# Reshaping an antibody interface against an ACT domain

The target is the ACT domain of GTP pyrophosphokinase from Photobacterium angustum. The site spans one face of a helix, the neighboring strands and the loops at either end of that helix.

Target sequence: TVRVTASERNGLLKELTNTLMNEKVKVAGMKSRVDYKKQMSIMDFELELTDLEVLGRVLKRIEQVKDVAEAKRLYG

Starting antibody Fv: VH: QITLKESGPTLVKPTQTLTLTCTFSGFSQNYFYIEDSWIRQPPGKALEWLASIDILGDKYNNPSLKSRLTVTKDTSKNQVVLTMTNMDPVDTATYYCARLGVPLGSLDYYLIWGQGTLVTVSS VL: DIQMTQSPSSLSTSVGDRVTITCRASQDIGSQLAWYQQKPGKAPKLLIYAASSLESGVASRFSGSGSGTDFTFTISSLQPEDVATYFCQQVHSVQWTFGQGTKLEIK

The two are predicted to dock like this:
Amino acid sequence: TVRVTASERNGLLKELTNTLMNEKVKVAGMKSRVDYKKQMSIMDFELELTDLEVLGRVLKRIEQVKDVAEAKRLYG
Amino acid sequence: QITLKESGPTLVKPTQTLTLTCTFSGFSQNYFYIEDSWIRQPPGKALEWLASIDILGDKYNNPSLKSRLTVTKDTSKNQVVLTMTNMDPVDTATYYCARLGVPLGSLDYYLIWGQGTLVTVSS
Amino acid sequence: DIQMTQSPSSLSTSVGDRVTITCRASQDIGSQLAWYQQKPGKAPKLLIYAASSLESGVASRFSGSGSGTDFTFTISSLQPEDVATYFCQQVHSVQWTFGQGTKLEIK
């Protein structure tokens, strides 16, 4: 699971999903919520990944998306 | 499998407000949906996107129609509603709703359309 | 917004011929493009999604290719029931845009 924390803005969701699809990553699930106090969107993408190299590249590209504050793997 | 159906009046008079409802049924829990959209097609003309609302609740209106359009959703009823003010005979068209999503485990967007409903605007 | 330029605007050809229709996007849209068939008085029917993926139940004579900005739709052997208008659509941006259509007829 990858958690993306970002400033809420129009078009963010579409840009993130386009990024994942351009990296050829299959999405197994998604959850989202809004932190209204901080005006942040939190999106948890469950990804089907082949190795950690792909994960590292995906996290880097997501962090390059405008208004993304953090992208990280959730350990569970 | 997901099915979309548009409902609302088929005849409105000029200046009236049109309200159309898109109802989603046959829902699969194996679907990651992105956004729901309204599109219209005047007779003999190209399709025109009107408005969308995404899973986060963000709304997008066609700039050429911006002040006339309101899109809302009711997740408890699985419905998306379009309101379009100040109807004119040039707004006569078939109105469609559509859903953009990603089947779980997929690499690609998948688009599902409703069957459409003809709305005629005349005196 | 993303402009979709479709060509030709009309095409008249014979049963059995190969038909090729193109769409060009004003910016890179990846593979996020669909192709539709629409017959008079009917709703559009999805044929191709994700630029090249054939929709379930659609005949194999229909195909799509391309990515980025240049996309091609092909009917390998035209059949009488294929008389229709064909158009592309991008789903890359939140503001969806459509090609203006290609009217296909049999001469």
């Amino acid at each position: 699971t990858v958690r993306v924390t970002a400033s809420e803005r129009n078009g963010l969701l579409k840009e993130l999903t386009n990024t994942l699809m351009n990296e050829k990553v299959k999405v197994a699930g998604m959850k989202s919520r809004v932190d209204y106090k901080k005006q942040m969107s939190i999106m948890d993408f469950e990804l089907e990944l082949t190795d950690l190299e792909v994960l590292g590249r995906v996290l880097k590209r997501i962090e390059q998306v405008k208004d993304v504050a953090e992208a990280k793997r959730l350990y569970g | 499998q997901i099915t979309l159906k548009e409902s609302g009046p088929t005849l409105v008079k000029p200046t009236q407000t049109l309200t159309l409802t898109c109802t989603f049924s046959g829902f699969s829990q194996n679907y990651f949906y992105i956004e729901d959209s309204w599109i219209r097609q005047p007779p003999g003309k190209a399709l025109e996107w009107l408005a969308s609302i995404d899973i986060l609740g963000d709304k997008y209106n066609n700039p050429s129609l911006k002040s006339r359009l309101t899109v809302t959703k009711d997740t408890s009823k699985n419905q998306v509603v379009l309101t379009m003010t100040n109807m004119d005979p040039v707004d006569t068209a078939t109105y469609y709703c559509a859903r953009l999503g990603v089947p779980l485990g997929s690499l690609d967007y998948y688009l599902i359309w409703g069957q459409g409903t003809l709305v005629t605007v005349s005196s | 917004d993303i402009q979709m330029t479709q060509s030709p605007s009309s095409l008249s050809t014979s049963v059995g011929d190969r038909v090729t229709i193109t769409c060009r996007a004003s910016q890179d849209i990846g593979s996020q493009l669909a192709w539709y068939q629409q017959k008079p008085g009917k709703a559009p029917k999805l044929l191709i999604y994700a630029a090249s993926s054939l929709e379930s139940g659609v005949a194999s004579r229909f195909s799509g290719s391309g990515s980025g900005t240049d996309f091609t739709f092909t009917i390998s052997s035209l059949q009488p029931e294929d008389v229709a208008t064909y158009f592309c659509q991008q789903v890359h941006s939140v503001q969806w845009t459509f090609g203006q259509g290609t009217k296909l007829e049999i001469k």

All structures and binding outcomes here are computed rather than measured. Numbering is sequential along each chain, not by an antibody scheme. Antibody residues are marked VH or VL, and unmarked residues belong to the target.

## Design 1: VH I34V, L107E and Y109T

With VH I34V, L107E and Y109T, the predicted interaction is about as strong as at the start. In CDR-H3, VH Leu107 originally rests on the Lys24–Lys26 loop, while VH Tyr109 lies along the helix, hydrogen bonding to Thr17 and Asn18. Both replacements lose these contacts. The antibody shifts, however: VH Val34 meets Thr17 instead of Leu13, and VH Tyr110 reaches Met21, which may compensate. The starting design stays.

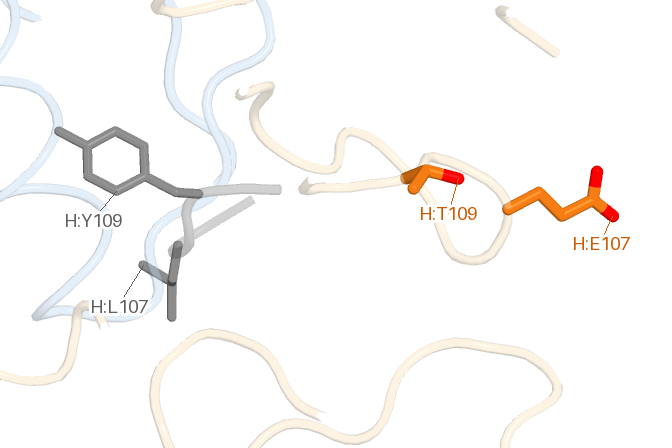
VH Y109T and L107E, old binder overlaid on the new pose, with old side chains gray, new ones orange and target residues blue when near enough to draw (none here). Each close-up shows one of several predicted models, with close polar atoms joined by dashes; the text counts only contacts that most of the models share.

## Design 2: VH D54W and Y109L, VL V94Y

In the computational screen, VH D54W and Y109L with VL V94Y are predicted to weaken binding greatly. Leucine cannot make the hydrogen bonds of VH Tyr109, and the two new rings may crowd Leu13 and Lys14. The antibody cannot be placed reliably, so this is inference.

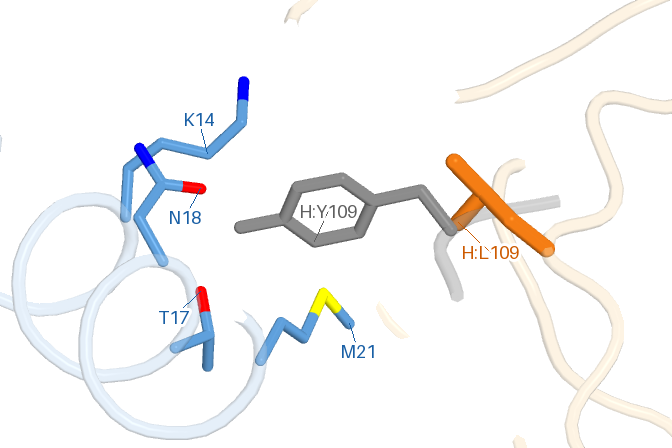
VH Y109L laid onto the earlier pose, beside Lys14, Thr17, Asn18 and Met21.

## Design 3: VH G57Y, S106G and Y109Q

Modeled here are VH G57Y, S106G and Y109Q, which appear to impair binding. No dependable arrangement emerges. VH Gly57 and Ser106 have little or no target contact beforehand, but exchanging glycines can alter loop shape, and glutamine removes an aromatic face from against the helix.

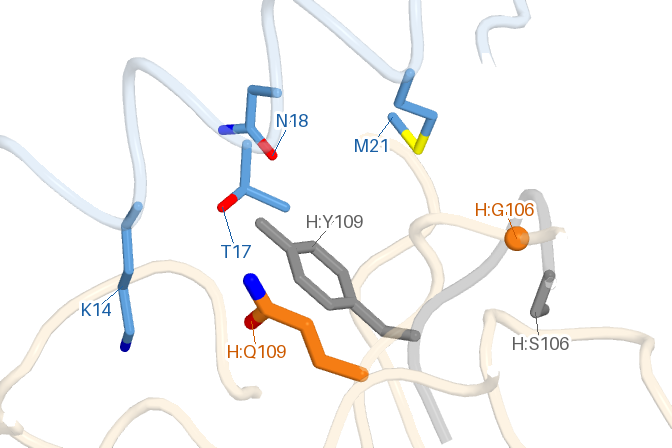
VH Y109Q and S106G, with Lys14, Thr17, Asn18 and Met21.

## Design 4: VH L100N and G105R

The VH L100N and G105R variant is predicted to bind far less strongly than the starting design, and its placement is uncertain. VH Gly105 originally forms a backbone hydrogen bond with Val27, a close approach that arginine may obstruct. Asparagine also gives up the nonpolar surface that VH Leu100 lays against Lys14.

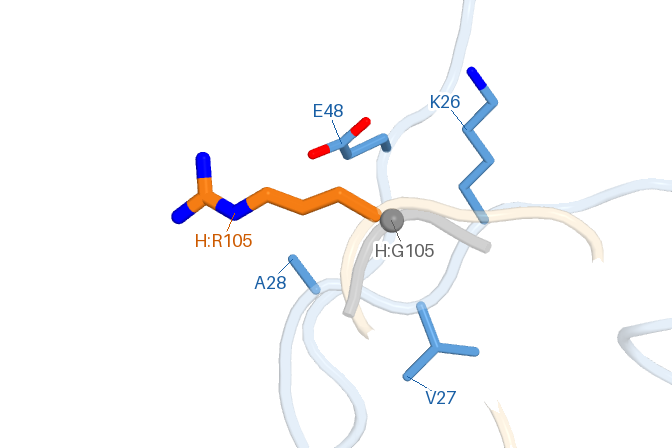
VH G105R, with Lys26, Val27, Ala28 and Glu48.

## Design 5: VH F32S and S106F, VL V91W

Against the best design so far, VH F32S and S106F with VL V91W lose heavily on predicted binding. The geometry is unresolved, but serine probably cannot cover Val27 and Met30 as VH Phe32 does. The added rings might also crowd the target loop or disturb the backbone hydrogen bond from VL Val91 to Lys14.

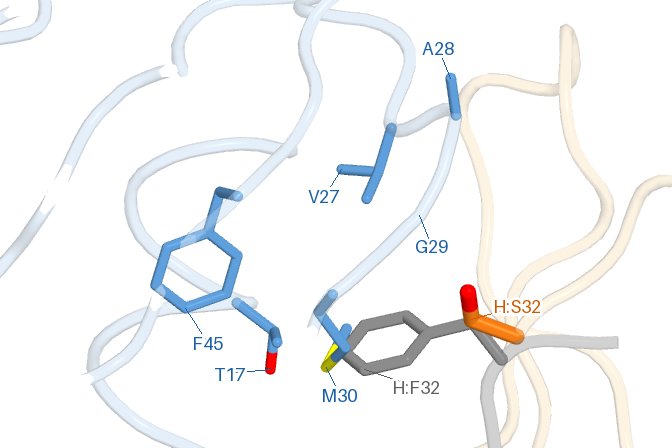
VH F32S, with Thr17, Val27, Met30 and Phe45.

## Design 6: VH L107E and Y109Q, VL H92R

Due to VH L107E and Y109Q with VL H92R, the modeled interaction is severely undermined. The original residues hold the Lys24–Lys26 loop and the helix, where the VL His92 backbone bonds to Asn18. Disturbing both regions may be too much, though there is no trustworthy structure to check.

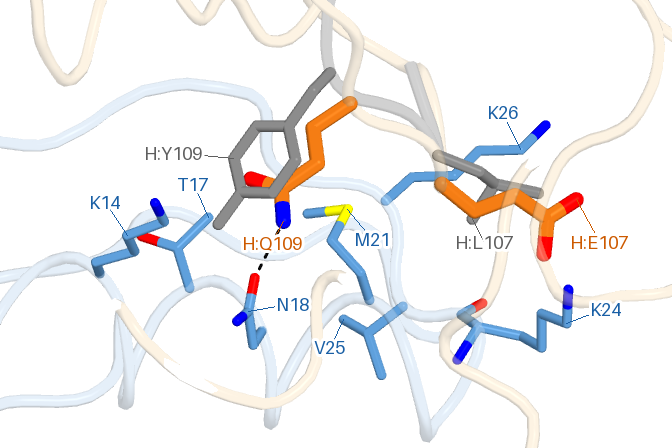
VH Y109Q and L107E, with helix residues including Asn18 and the Lys24–Lys26 loop.

## Design 7: VH D58S and L107T, VL Q32N

The screen predicts that VH D58S and L107T with VL Q32N strengthen binding. VH Asp58 sits near Glu8, so neutral serine plausibly relieves charge repulsion. VH Thr107 keeps leucine's loop contacts, and VL Asn32 only grazes Asn18. VH Tyr109 and VL His92 engage Asn18 further, although the VH Gly105 bond to Val27 is lost. No single replacement can be credited, and all three carry forward.

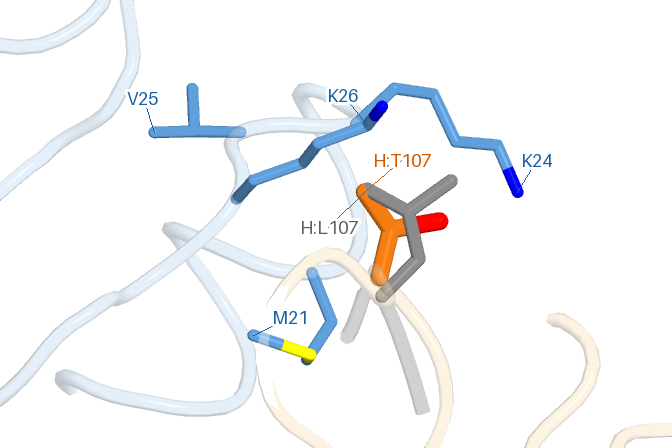
VH L107T, with Met21, Lys24, Val25 and Lys26.

## Design 8: VH L104K, T107K and Y109G

This model carries VH L104K, T107K and Y109G, which appear to impair binding sharply. Lysines replace residues touching Ala28 and the Lys24–Lys26 loop, where the target's own positive charges may repel them. Glycine also removes the ring lying along the helix. No clear binding mode is found.

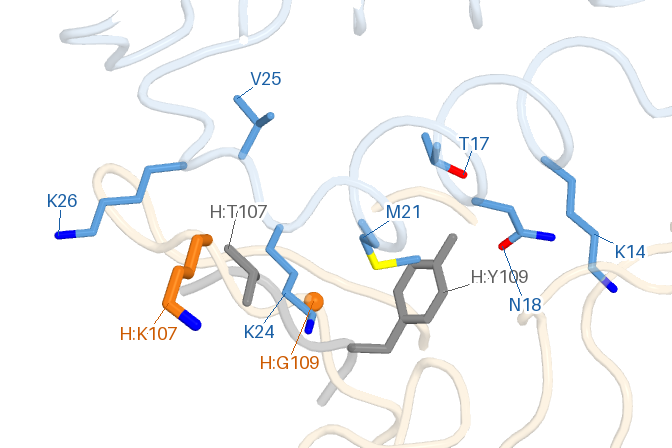
VH Y109G and T107K, with Lys14, Thr17, Asn18, Met21 and Lys24–Lys26.

## Design 9: VH G105S, T107E and Y109Q

Assessed for binding, the VH G105S, T107E and Y109Q variant is computed to be weaker than the best design so far. The antibody shifts, VH Ser105 only skims Lys26, and VH Glu107 and Gln109 lose hold of the loop and helix. Notice that placing glutamate near lysines does not guarantee a salt bridge.

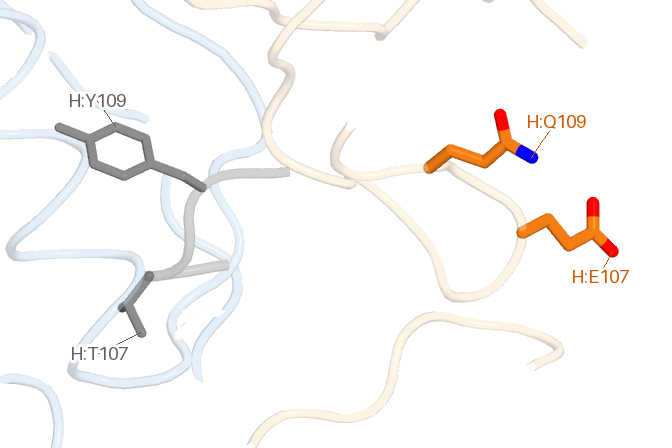
VH Y109Q and T107E, old binder overlaid on the new pose, with no target residue in drawing range.

## Design 10: VH F32L, L56K and Y60D

Against the best design so far, VH F32L, L56K and Y60D likely win on modeled binding. In CDR-H1, VH Leu32 keeps Val27 and Met30 and trades Gly29 for Thr17 and Phe45, suggesting a better fit between helix and strands. In CDR-H2, VH Lys56 retains Leu13 and forms a salt bridge with Glu8, while VH Asp60 gives up tyrosine's contacts with Asn10 and Gly11. The unchanged VH Tyr33 now settles against Leu13, Lys14 and Thr17. The three replacements are kept together.

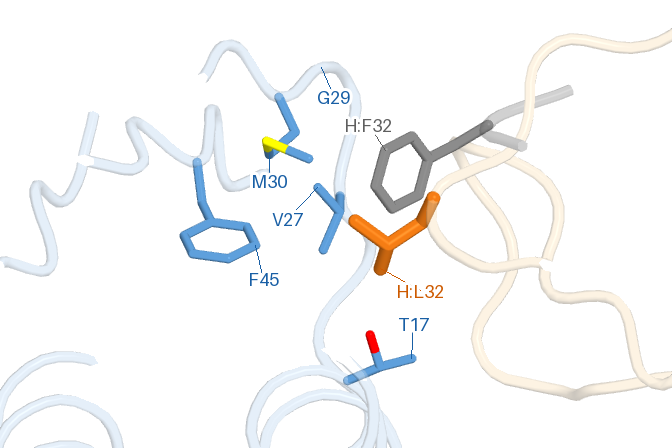
VH F32L, with Thr17, Val27, Gly29, Met30 and Phe45.

## Design 11: VH S106E and Y109W, VL N32T

With VH S106E and Y109W plus VL N32T, the predicted interaction is essentially undisturbed. By now VH Tyr109 has no lasting target contact, and tryptophan finds none either. The other two positions remain peripheral, which may explain the tolerance. Design 10 stays.

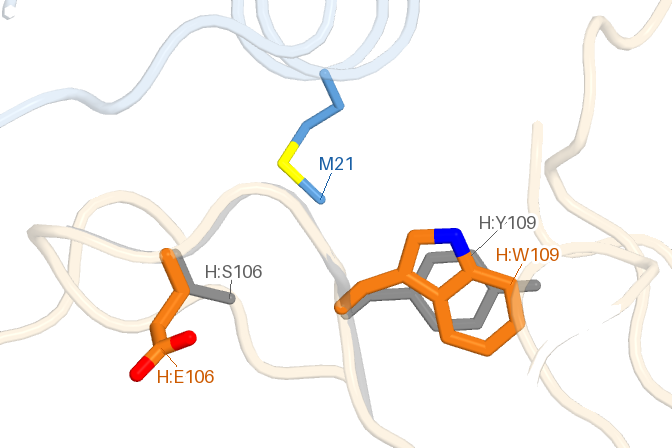
VH S106E and Y109W, with Met21.

## Design 12: VH L100Y, VL G30S

In the screen, VH L100Y and VL G30S are predicted to strengthen binding. VH Leu100 only brushes Lys14, whereas tyrosine lies against it and hydrogen bonds to Asn18. In CDR-L1, VL Ser30 adds a hydrogen bond to Asn22, which glycine does not engage. Both hydroxyl-bearing side chains seem suited to this polar stretch of helix, and both carry forward.

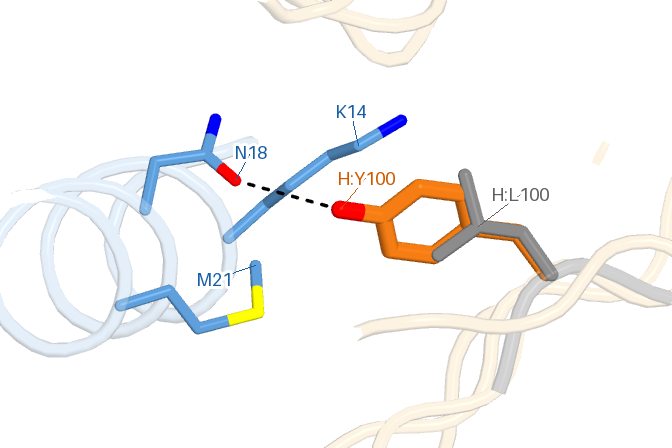
VH L100Y, with Lys14, Asn18 and Met21.

## Design 13: VH K56L and T107L, VL S30G

What is modeled here is VH K56L and T107L with VL S30G, and binding appears largely unaffected. VH Lys56 no longer shows its salt bridge in design 12, and leucine covers Leu13 too. VH Leu107 adds Val25 and VH Ser58 bonds to Asn10, perhaps offsetting the lost hydrogen bonds of VL Ser30 and VH Tyr100. Design 12 stays.

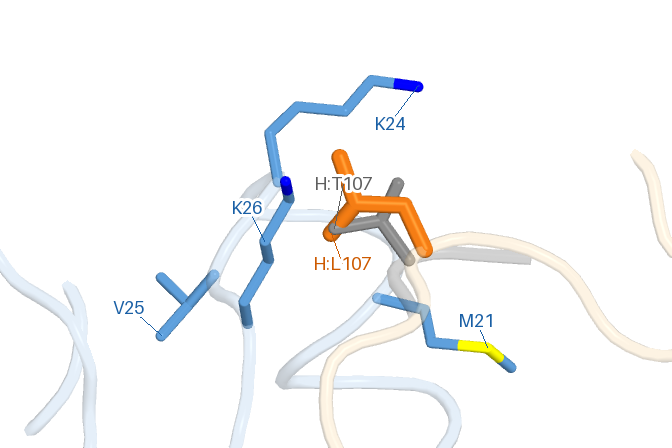
VH T107L, with Met21, Lys24, Val25 and Lys26.

## Design 14: VL S93D and V94D

The VL S93D and V94D variant is expected to bind less strongly than the best design so far. Neither CDR-L3 aspartate forms a salt bridge with nearby Lys14. VL Asp93 simply keeps the backbone bond to it, while VL His92 loses its bond to Asn18. Unpaired charges may be costly to shield from water here.

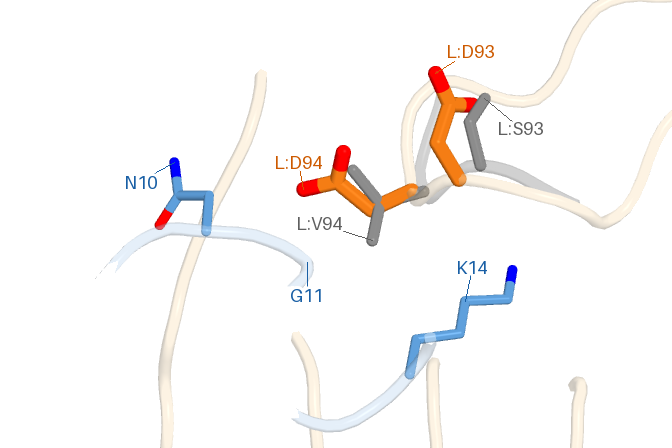
VL V94D and S93D, with Asn10, Gly11 and Lys14.

## Design 15: VH V102Y and D108F

Against the best design so far, VH V102Y and D108F likely lose on computed binding. VH Val102 touches both Thr17 and Met21, but tyrosine keeps only Met21, perhaps because it is too large. VH Phe108, like the aspartate, hardly reaches Met21, so its hydrophobic surface goes mostly unused.

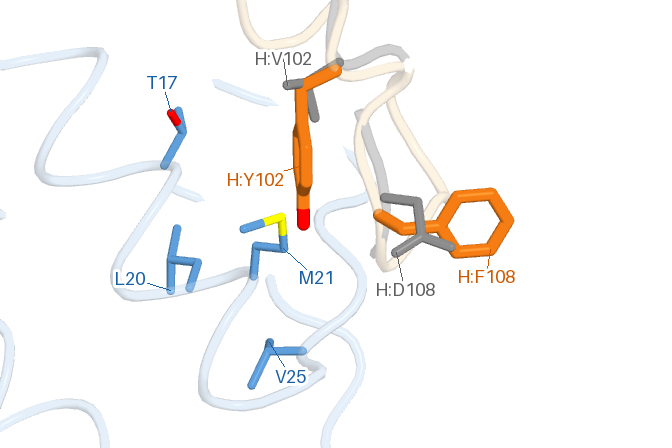
VH V102Y and D108F, with Thr17, Leu20, Met21 and Val25.

## Design 16: VH K56L and D60S, VL S30G

After VH K56L and D60S with VL S30G, the modeled interaction is about as strong as before. VH Leu56 keeps Leu13 and adds Ser32, and VH Ser58 and Ser60 both hydrogen bond to Asn10. These gains may balance the lost bond to Asn22. None of the replacements is kept.

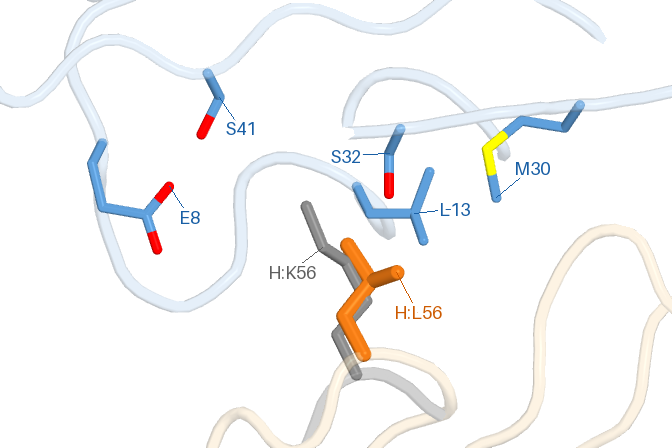
VH K56L, with Glu8, Leu13, Met30, Ser32 and Ser41.

## Design 17: VH L32I and K56N, VL N32D

The screen predicts that VH L32I and K56N with VL N32D weaken binding greatly. VH Ile32, which branches nearer the backbone than leucine, loses Met30 and Phe45. Short, polar VH Asn56 scarcely reaches Leu13. VL Asp32 stays marginal, but the VL hydrogen bonds to Asn18 and Asn22 disappear. The damage may come from either chain or both.

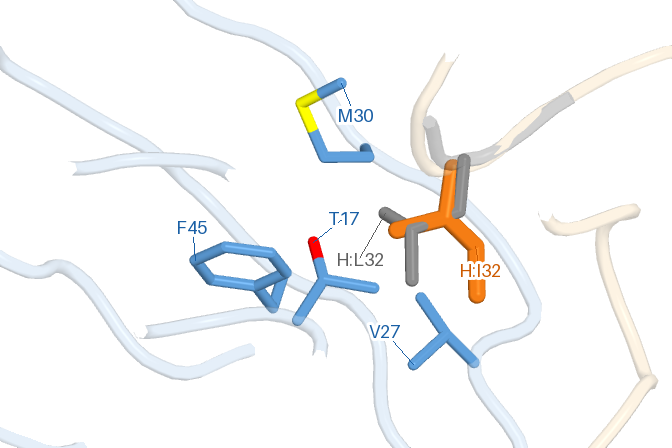
VH L32I, with Thr17, Val27, Met30 and Phe45.

## Design 18: VH V102W and Y109L, VL W96Q

Modeled in this case are VH V102W and Y109L with VL W96Q, and they appear to impair binding. VH Trp102 adds Leu20, VH Leu109 leans on Met21, and VL Gln96 remains at the fringe of Lys14. Elsewhere some contacts form, but VH Lys56 leaves Leu13, and VH Lys59 and VL Ser30 lose their hydrogen bonds. These mixed changes do not clearly explain the result.

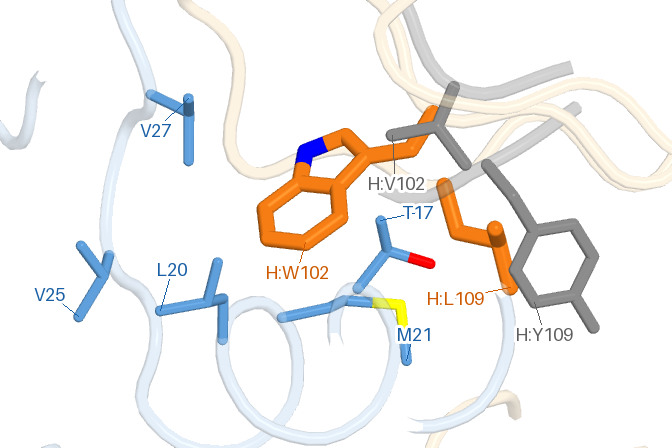
VH V102W and Y109L, with Thr17, Leu20, Met21, Val25 and Val27.

## What this target wants from a binder

Design 12 is the best overall, combining VH F32L, L56K, D58S, Y60D, L100Y and L107T with VL G30S and Q32N. Its predicted binding is far better than the starting design's, with moderate confidence in the modeled interface.

Final sequence: VH: QITLKESGPTLVKPTQTLTLTCTFSGFSQNYLYIEDSWIRQPPGKALEWLASIDIKGSKDNNPSLKSRLTVTKDTSKNQVVLTMTNMDPVDTATYYCARYGVPLGSTDYYLIWGQGTLVTVSS VL: DIQMTQSPSSLSTSVGDRVTITCRASQDISSNLAWYQQKPGKAPKLLIYAASSLESGVASRFSGSGSGTDFTFTISSLQPEDVATYFCQQVHSVQWTFGQGTKLEIK

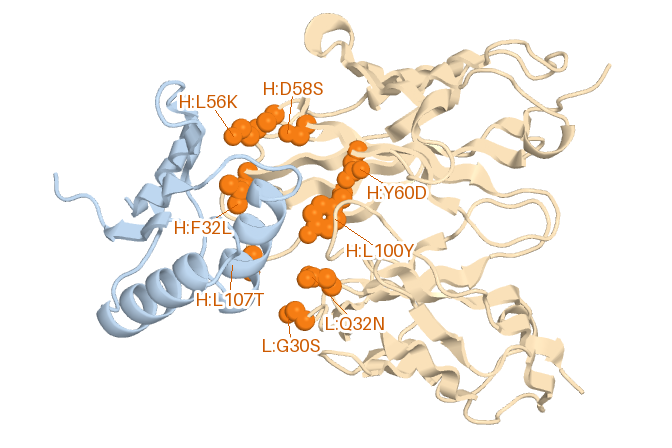
The final complex, with the target pale blue, the antibody pale orange and side chains that differ from the start as orange spheres.

The predictions favor nonpolar contact between the helix and strands. VH Leu32 reaches Val27, Met30 and Phe45, VH Leu104 covers Val27–Gly29, and compact VH Val102 sits against Thr17 and Met21. Leu13 is covered by VH Tyr33 and by the aliphatic part of either lysine or leucine at VH 56.

Along the polar side of the helix, they favor well-placed hydrogen bond partners. VH Tyr100 spans Lys14 and Asn18, VH Glu35 pairs with Lys14, and the VL 91–93 backbone bonds to both. The VL Ser30 bond to Asn22 looks replaceable. Near the Lys24–Lys26 loop, the preferred designs keep VH Gly105 and have threonine or leucine at VH 107.

Because replacements come in groups, the warnings are tentative. The predictions lean against an acid at VH 58 near Glu8, lysines facing Lys24 and Lys26, aspartates at VL 93 and 94, large rings at VH 102, and serine or isoleucine at VH 32. Most designs that replace VH Tyr109 fare worse, but two tie, so it does not appear indispensable.